Engineer: The target is a heavy-metal-associated domain-containing protein from Hymenobacter, possibly just one domain of it, and the binder is a 90-residue minibinder.

Target sequence: MLLPDLEIFRTSLTCPVAAAALRERLLRGLPDGARVSFDLDDCDRVLRVHTPGRPLDVARVVATLRESGYLCEPLPD

Starting binder: NKKITEEELKEYKEIYEAFKIISIILRSIAEKIFDKLLNKGKVSEDERREILKSKYKVLRPIDEISYAIADLYYEKMKQLREQKRKEKKQ

Here is the predicted structure of the unmutated complex.
């Protein structure tokens, strides 16, 4: 079984400025071609991360948000 | 707009998973070819820059297809999650 290269997360982010800063921080730790986006209008404040053709380090994404004081947990399929 | 079922979402997931395998293979082949070019004999900095430029011109379309298929799957996931939320409120 291949590791996932796309994951969505429930977060506690509400501020677009904070989301933009976290997006840039996440991208710095991800391989070239990675995409990160937040859907802050979603009731779960969804974070989406996609690393095409490369395994996604889910634990690092979670750790990055938690270090900034935000909830972050993978959403079930 | 038509409601999506769990079974239909599974079909979109299967398409995404299949294309993930294809993208891994395509990316691997491209990386191998360009690594060969970068590692042959004496390569100048100008040649290295041009080889890397070409490498990313090949990799970008592979990633663009991957984004499109993942976007399709994600949109169906989001749609199903919203449907379940509305059913719970009723």
């Amino acid at each position: 079984m291949l590791l996932p290269d796309l994951e969505i997360f429930r977060t506690s982010l509400t501020c677009p400025v904070a989301a933009a800063a976290l997006r840039e921080r996440l991208l710095r730790g991800l391989p070239d071609g990675a995409r990160v986006s937040f859907d802050l209008d979603d009731c779960d404040r969804v974070l989406r991360v996609h690393t095409p053709g490369r395994p996604l380090d889910v634990a690092r994404v979670v750790a990055t948000l938690r270090e900034s004081g935000y909830l972050c947990e993978p959403l079930p399929d | 707009n038509k409601k999506i079922t769990e079974e239909e979402l599974k079909e979109y997931k299967e398409i995404y998973e299949a294309f993930k395998i294809i993208s891994i293979i395509l990316r691997s082949i491209a990386e191998k070819i360009f690594d060969k070019l970068l590692n042959k004999g004496k390569v100048s900095e100008d040649e290295r820059r041009e080889i890397l430029k070409s490498k990313y011109k090949v990799l970008r379309p592979i990633d663009e297809i991957s984004y499109a298929i993942a976007d399709l799957y994600y949109e169906k996931m989001k749609q199903l999650r919203e449907q379940k939320r509305k059913e719970k409120k009723q």

What does the site look like?

Analyst: It is a face of strands bordered by loops. The target's strands present hydrophobic Leu6 and Ile8 alongside His50, Arg35, Arg48 and Asp39. The binder's helix 2 lies across them, while helix 1 meets the target's N-terminal stretch and the loop around Gly53. All structures here are model-generated, and the effects on binding are predicted from them, not measured.

Engineer: Each edit goes into the best design so far, the incumbent. Does the A70V design bind less or more avidly than the starting binder?

Analyst: More avidly, by prediction, so it becomes the incumbent. Ala70, on helix 2, rests against the target's His50. Valine keeps that contact and also reaches the target's Leu6, probably filling spare room with its extra methyl groups. Elsewhere, the binder's Lys13 gains a salt bridge to the target's Asp77, and the binder's Tyr74 gains a hydrogen bond to the target's Asp39 and contact with Val46. The binder's Tyr16 loses its hydrogen bond to the Leu6 backbone.

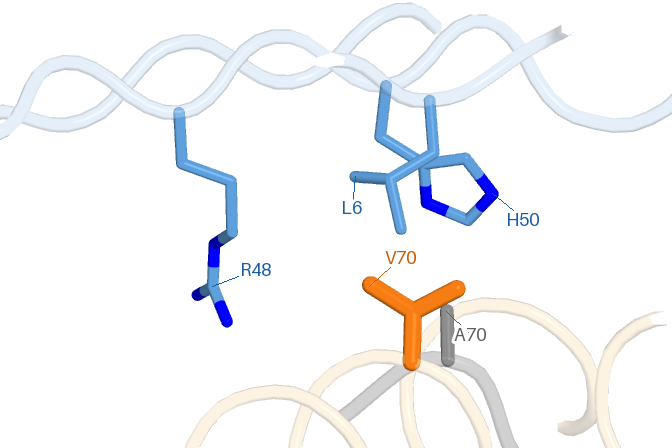
A70V, with the old side chain in gray, the new one in orange, and the target's Leu6, Arg48 and His50 in blue. Throughout, dashed lines are the polar contacts of just the one model drawn; the discussion ignores those that don't recur across predictions.

Engineer: Is K20R predicted to improve on the incumbent?

Analyst: No, it is roughly equal, and Lys20 stays. At this helix 1 position, both lysine and arginine hydrogen-bond to the backbone of the target's Leu3 and lie against Asp5. One long, positive side chain appears to stand in for the other.

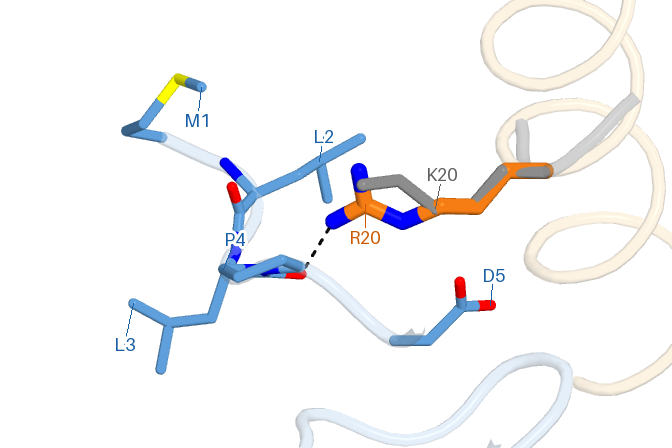
K20R beside the target's Met1 through Asp5.

Engineer: What happens to affinity when V70F is introduced?

Analyst: Predicted affinity falls sharply, so Val70 stays. Phenylalanine keeps valine's contacts with the target's Leu6 and His50 and extends to Ile8 and Arg48, but the binder's neighboring Asp71 loses its salt bridge to Arg48. The ring is probably too bulky here, touching more of the target while disturbing the fit.

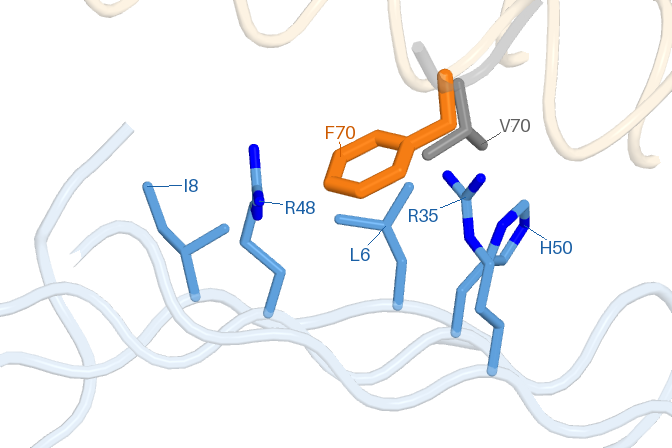
V70F with the target's Leu6, Ile8, Arg35, Arg48 and His50.

Engineer: What's the binding verdict on M77Y?

Analyst: Indifferent: no real change is predicted, and Met77 remains. This helix 2 methionine leans on the target's Ile8. Tyrosine does too, and adds a hydrogen bond to the backbone of the target's Pro76, perhaps worth little because it replaces bonds to water.

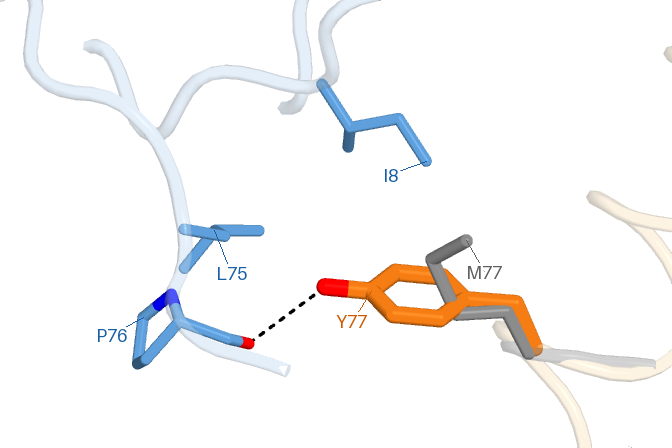
M77Y near the target's Ile8, Leu75 and Pro76.

Engineer: Would the S23T design bind less well than the incumbent?

Analyst: No, it is expected to bind about as well, and the edit is not kept. Ser23, on helix 1, only grazes the target's Gly53. Threonine, a methyl group larger, settles against Pro52 and Gly53, and the binder's Arg27 also meets Gly53. These additions seem too modest to matter.

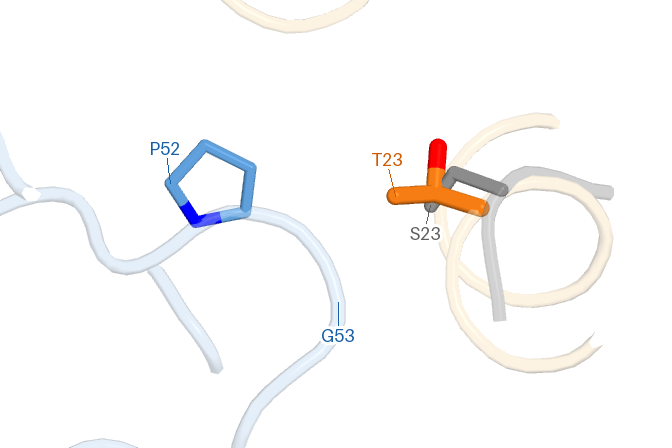
S23T beside the target's Pro52 and Gly53.

Engineer: Does the Y74W design bind less or more avidly?

Analyst: Equally avidly, as modelled, so Tyr74 stays on helix 2. Either ring covers the target's Ile8, Val46 and Arg48. Tryptophan gives up the hydrogen bond to the target's Asp39, and the binder's Lys13 loses its bridge to Asp77, suggesting that the aromatic surface matters more than those polar links.

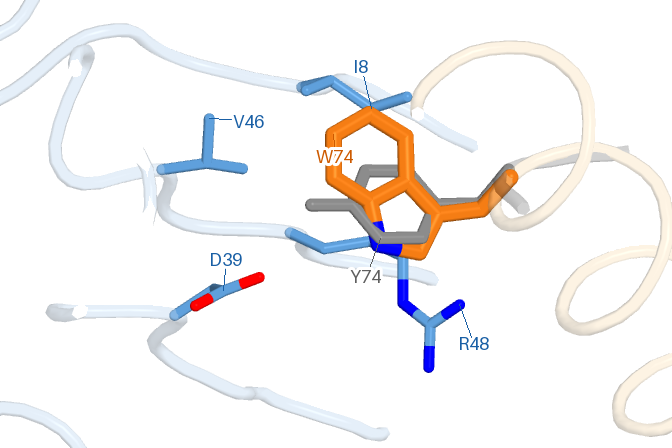
Y74W with the target's Ile8, Asp39, Val46 and Arg48.

Engineer: Is D63E an improvement on the incumbent?

Analyst: No, the prediction is roughly equal, and the incumbent stands. Asp63, on helix 2, sits against the target's Pro52. Glutamate carries the same charge on a longer arm and merely brushes the target's Asp32, Gly33 and Pro52.

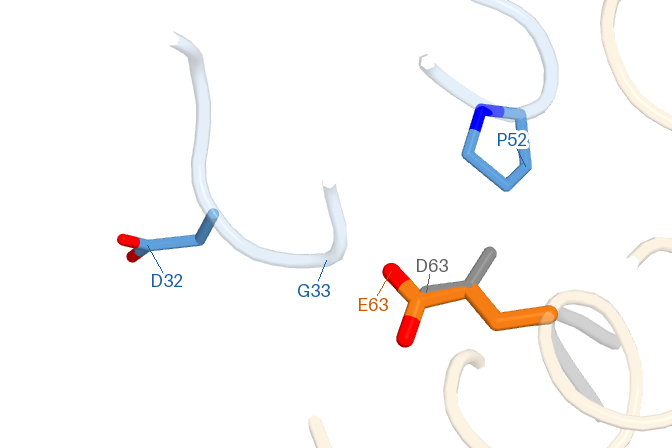
D63E near the target's Asp32, Gly33 and Pro52.

Engineer: What does K20N do to affinity?

Analyst: Computed affinity holds steady, and lysine is retained. The shorter asparagine still touches the target's Asp5 but drops the hydrogen bond to the Leu3 backbone. Meanwhile the binder's Tyr16 gains hydrogen bonds to the target's backbone at Asp5 and Leu6, which may compensate.

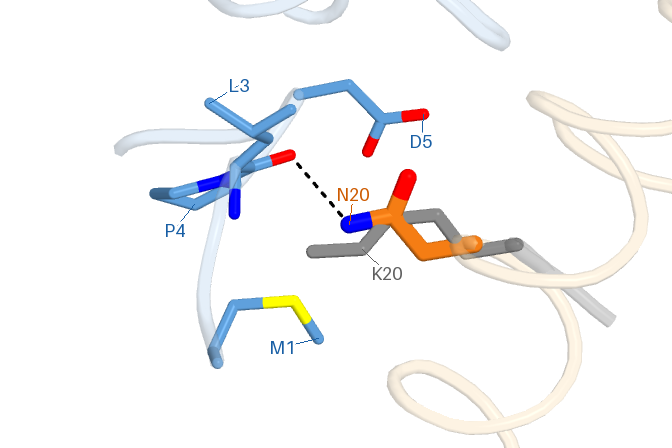
K20N with the target's Met1, Leu3, Pro4 and Asp5.

Engineer: What's the verdict on V70E?

Analyst: Strongly unfavorable: much weaker predicted binding, so valine stays. Valine nestles against the target's Leu6 and His50, whereas the glutamate design has no reliable placement on the target, leaving no contacts to interpret. A plausible cause is the cost of burying a charge where a small hydrophobic group fits.

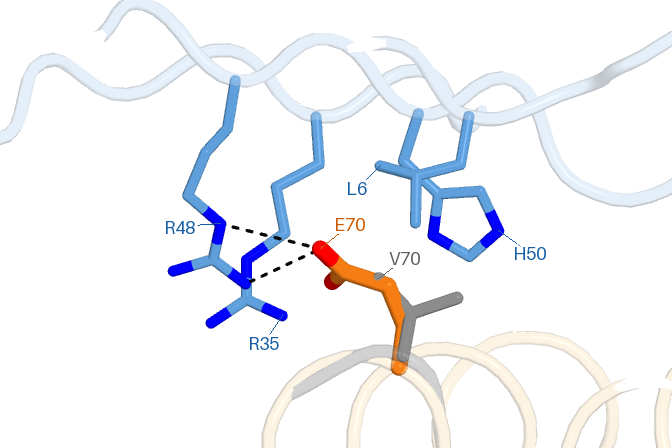
V70E with the target's Leu6, Arg35, Arg48 and His50.

Engineer: Would the I21L design bind less well?

Analyst: No, about as well by prediction, and Ile21 remains. In the incumbent this helix 1 residue has no consistent contact with the target. Leucine, branched differently, reaches the target's Leu2, but touching a possibly mobile chain end seems to add little.

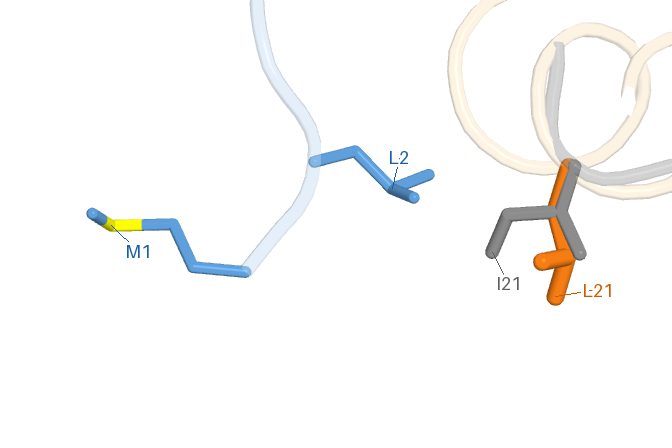
I21L beside the target's Met1 and Leu2.

Engineer: Does Y74R make binding less or more avid?

Analyst: Far less avid, by prediction, so Tyr74 stays. Tyrosine lies over the target's Ile8, Val46 and Arg48 and hydrogen-bonds to Asp39. With arginine, the binder's position is too uncertain to assign contacts. Since tryptophan is tolerated, the likely trouble is losing the aromatic ring and bringing positive charge next to Arg48.

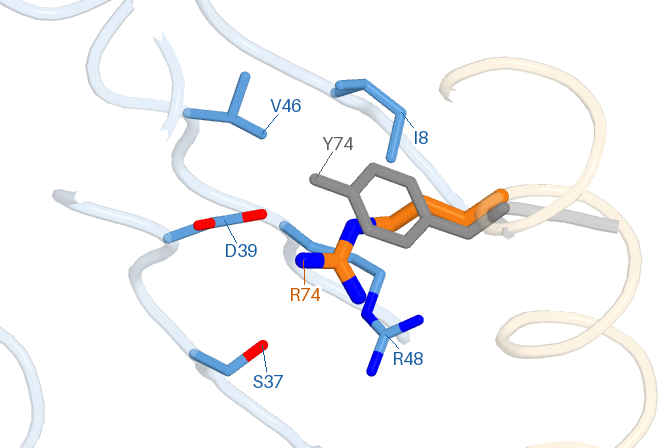
Y74R laid onto the earlier design's pose, with the target's Ile8, Ser37, Asp39, Val46 and Arg48.

Engineer: Is E31N predicted to be an improvement?

Analyst: No, it is roughly equal, and Glu31 is kept. This helix 1 glutamate forms a salt bridge with the target's Arg54, while neutral asparagine finds no lasting partner. The bridge appears dispensable, as those exposed to water often are.

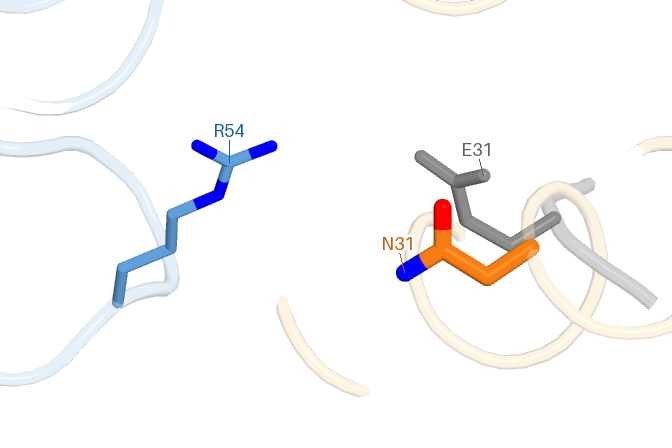
E31N near the target's Arg54.

Engineer: What happens to affinity with Y16F?

Analyst: Predicted affinity falls, so Tyr16 stays on helix 1. Tyrosine touches the target's Asp5 and Leu6 and hydrogen-bonds to Asp5. Phenylalanine keeps only the Leu6 contact. Because the two differ by just a hydroxyl, its bond to Asp5 is probably what counts.

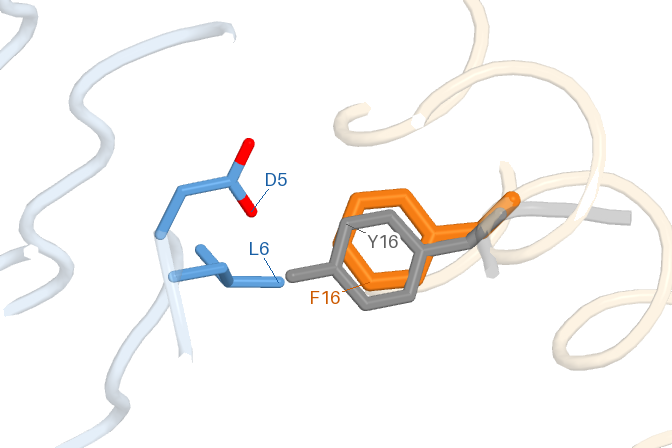
Y16F beside the target's Asp5 and Leu6.

Engineer: What's the binding verdict on D63F?

Analyst: Favorable: stronger predicted binding, and this design, which also carries A70V, becomes the incumbent. Aspartate contacts only the target's Pro52, while phenylalanine spreads across Asp32, Gly33 and Pro52. On helix 1, Ser23 gains a hydrogen bond to the target's Gly53 backbone, and Arg27 bonds to the Asp32 backbone and touches Gly53. Glutamate brings no predicted gain here, so length alone seems insufficient. A flat ring probably suits the glycine and proline surface, and removing negative charge near Asp32 may help.

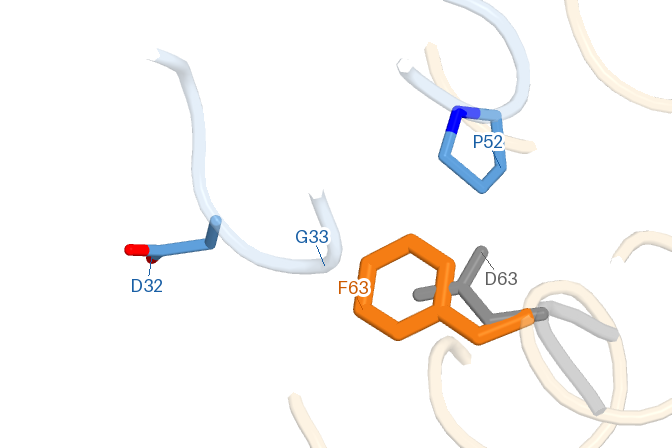
D63F with the target's Asp32, Gly33 and Pro52.

Engineer: Would K20R, made in this incumbent, bind less well?

Analyst: No, it is again expected to bind about as well, and lysine stays. Lys20 now lies against the target's Leu2 and Asp5. Arginine trades Leu2 for Pro4 and hydrogen-bonds to the Leu3 backbone, while the binder's Tyr16 gains a bond to the Asp5 backbone. This stretch of the target seems to accept several arrangements.

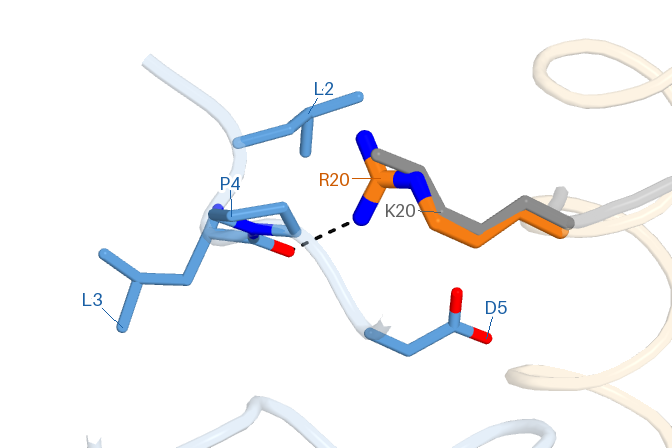
K20R beside the target's Leu2, Leu3, Pro4 and Asp5.

Engineer: Does the K78Y design bind less or more avidly?

Analyst: Less avidly, as computed, so Lys78 stays on helix 2. Lysine forms a salt bridge with the target's Asp39. Tyrosine instead hydrogen-bonds to Asp39 and Asp42 and rests against Asp42. The binder also loses Arg85's bridge to Asp42, Tyr74's contact with the target's Val46, and Ser23's bond to the target's Gly53 backbone. This acidic patch probably prefers a positive partner, though the losses elsewhere may contribute.

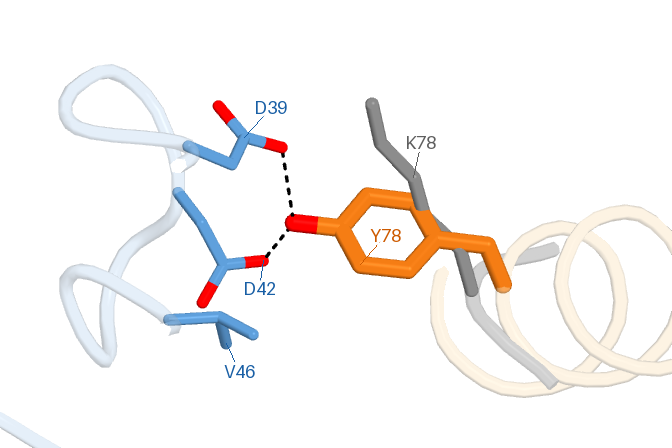
K78Y with the target's Asp39, Asp42 and Val46.

Engineer: Does Y56K improve on the incumbent?

Analyst: No, it is predicted to be roughly equal, and Tyr56 remains. This helix 2 tyrosine touches and hydrogen-bonds to the target's Asp32. Lysine, despite its complementary charge, makes no persistent contact. The contacts do not explain why that loss is tolerated.

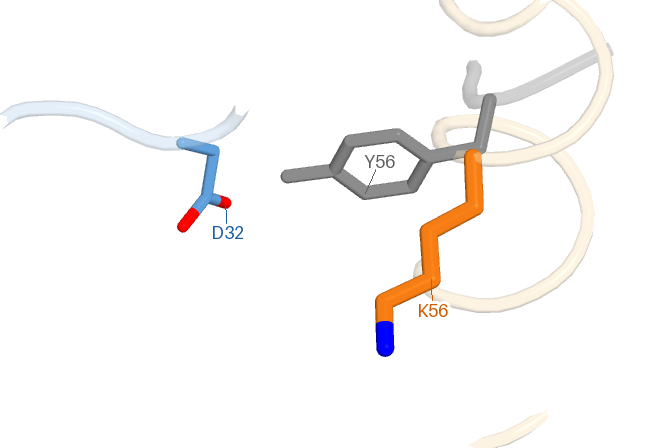
Y56K near the target's Asp32.

Engineer: What happens to affinity when Q79K is introduced?

Analyst: Modelled affinity holds steady, and Gln79 stays. Neither glutamine nor lysine engages the target consistently from this helix 2 position, so the added charge has no evident partner.

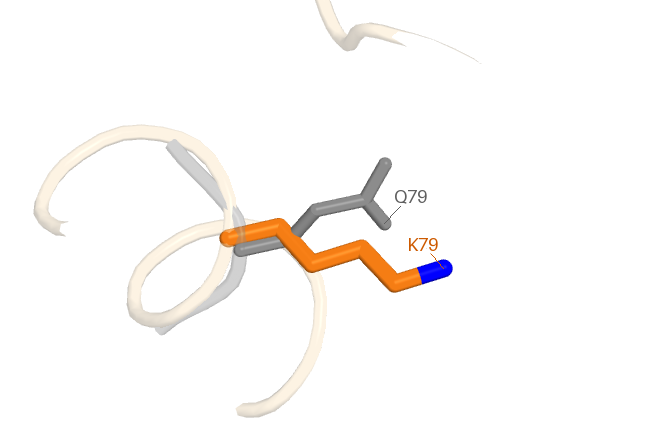
Q79K, with no target residue close enough to be drawn.

Engineer: Which design is best overall?

Analyst: The one carrying A70V and D63F, which is predicted to bind far better than the starting binder and has a confidently modelled interface.

Final binder: NKKITEEELKEYKEIYEAFKIISIILRSIAEKIFDKLLNKGKVSEDERREILKSKYKVLRPIFEISYAIVDLYYEKMKQLREQKRKEKKQ

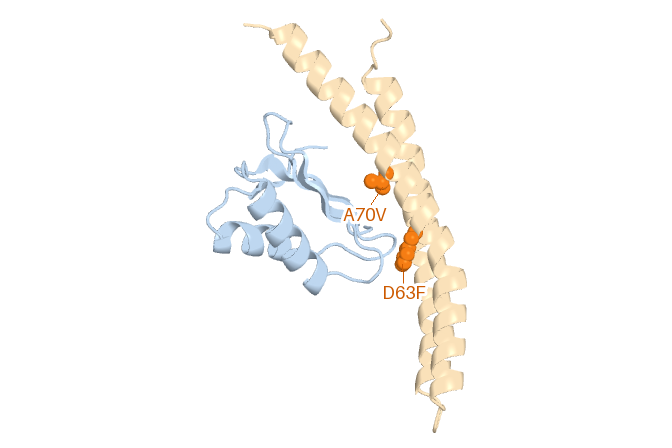
The whole final complex, with the target in pale blue, the binder in pale orange, and the side chains changed by A70V and D63F as orange spheres.

Engineer: What does this target want from a binder?

Analyst: The predictions favor well-fitted hydrophobic side chains along helix 2, flanked by particular polar contacts. Binder position 70 suits a compact nonpolar residue, valine, against the target's Leu6 and His50. Position 63 suits a phenylalanine ring over the target's Asp32, Gly33 and Pro52. Position 74 takes an aromatic, either tyrosine or tryptophan, across the target's Ile8, Val46 and Arg48.

Around that center, they favor keeping the binder's Tyr16 hydroxyl for the target's Asp5, and the positive charge of Lys78 for the target's Asp39. The binder's Asp71, Arg81 and Arg85 also form salt bridges in the final model, but no edit tests them directly. Binder positions 20, 21, 23, 31, 56, 77 and 79 tolerate the substitutions tried, so a contact gained or lost need not change predicted binding.

What the predictions disfavor is a bulky ring or a negative charge at position 70, arginine at 74, removing the hydroxyl at 16, and trading the charge at 78 for tyrosine's neutral hydrogen bonds.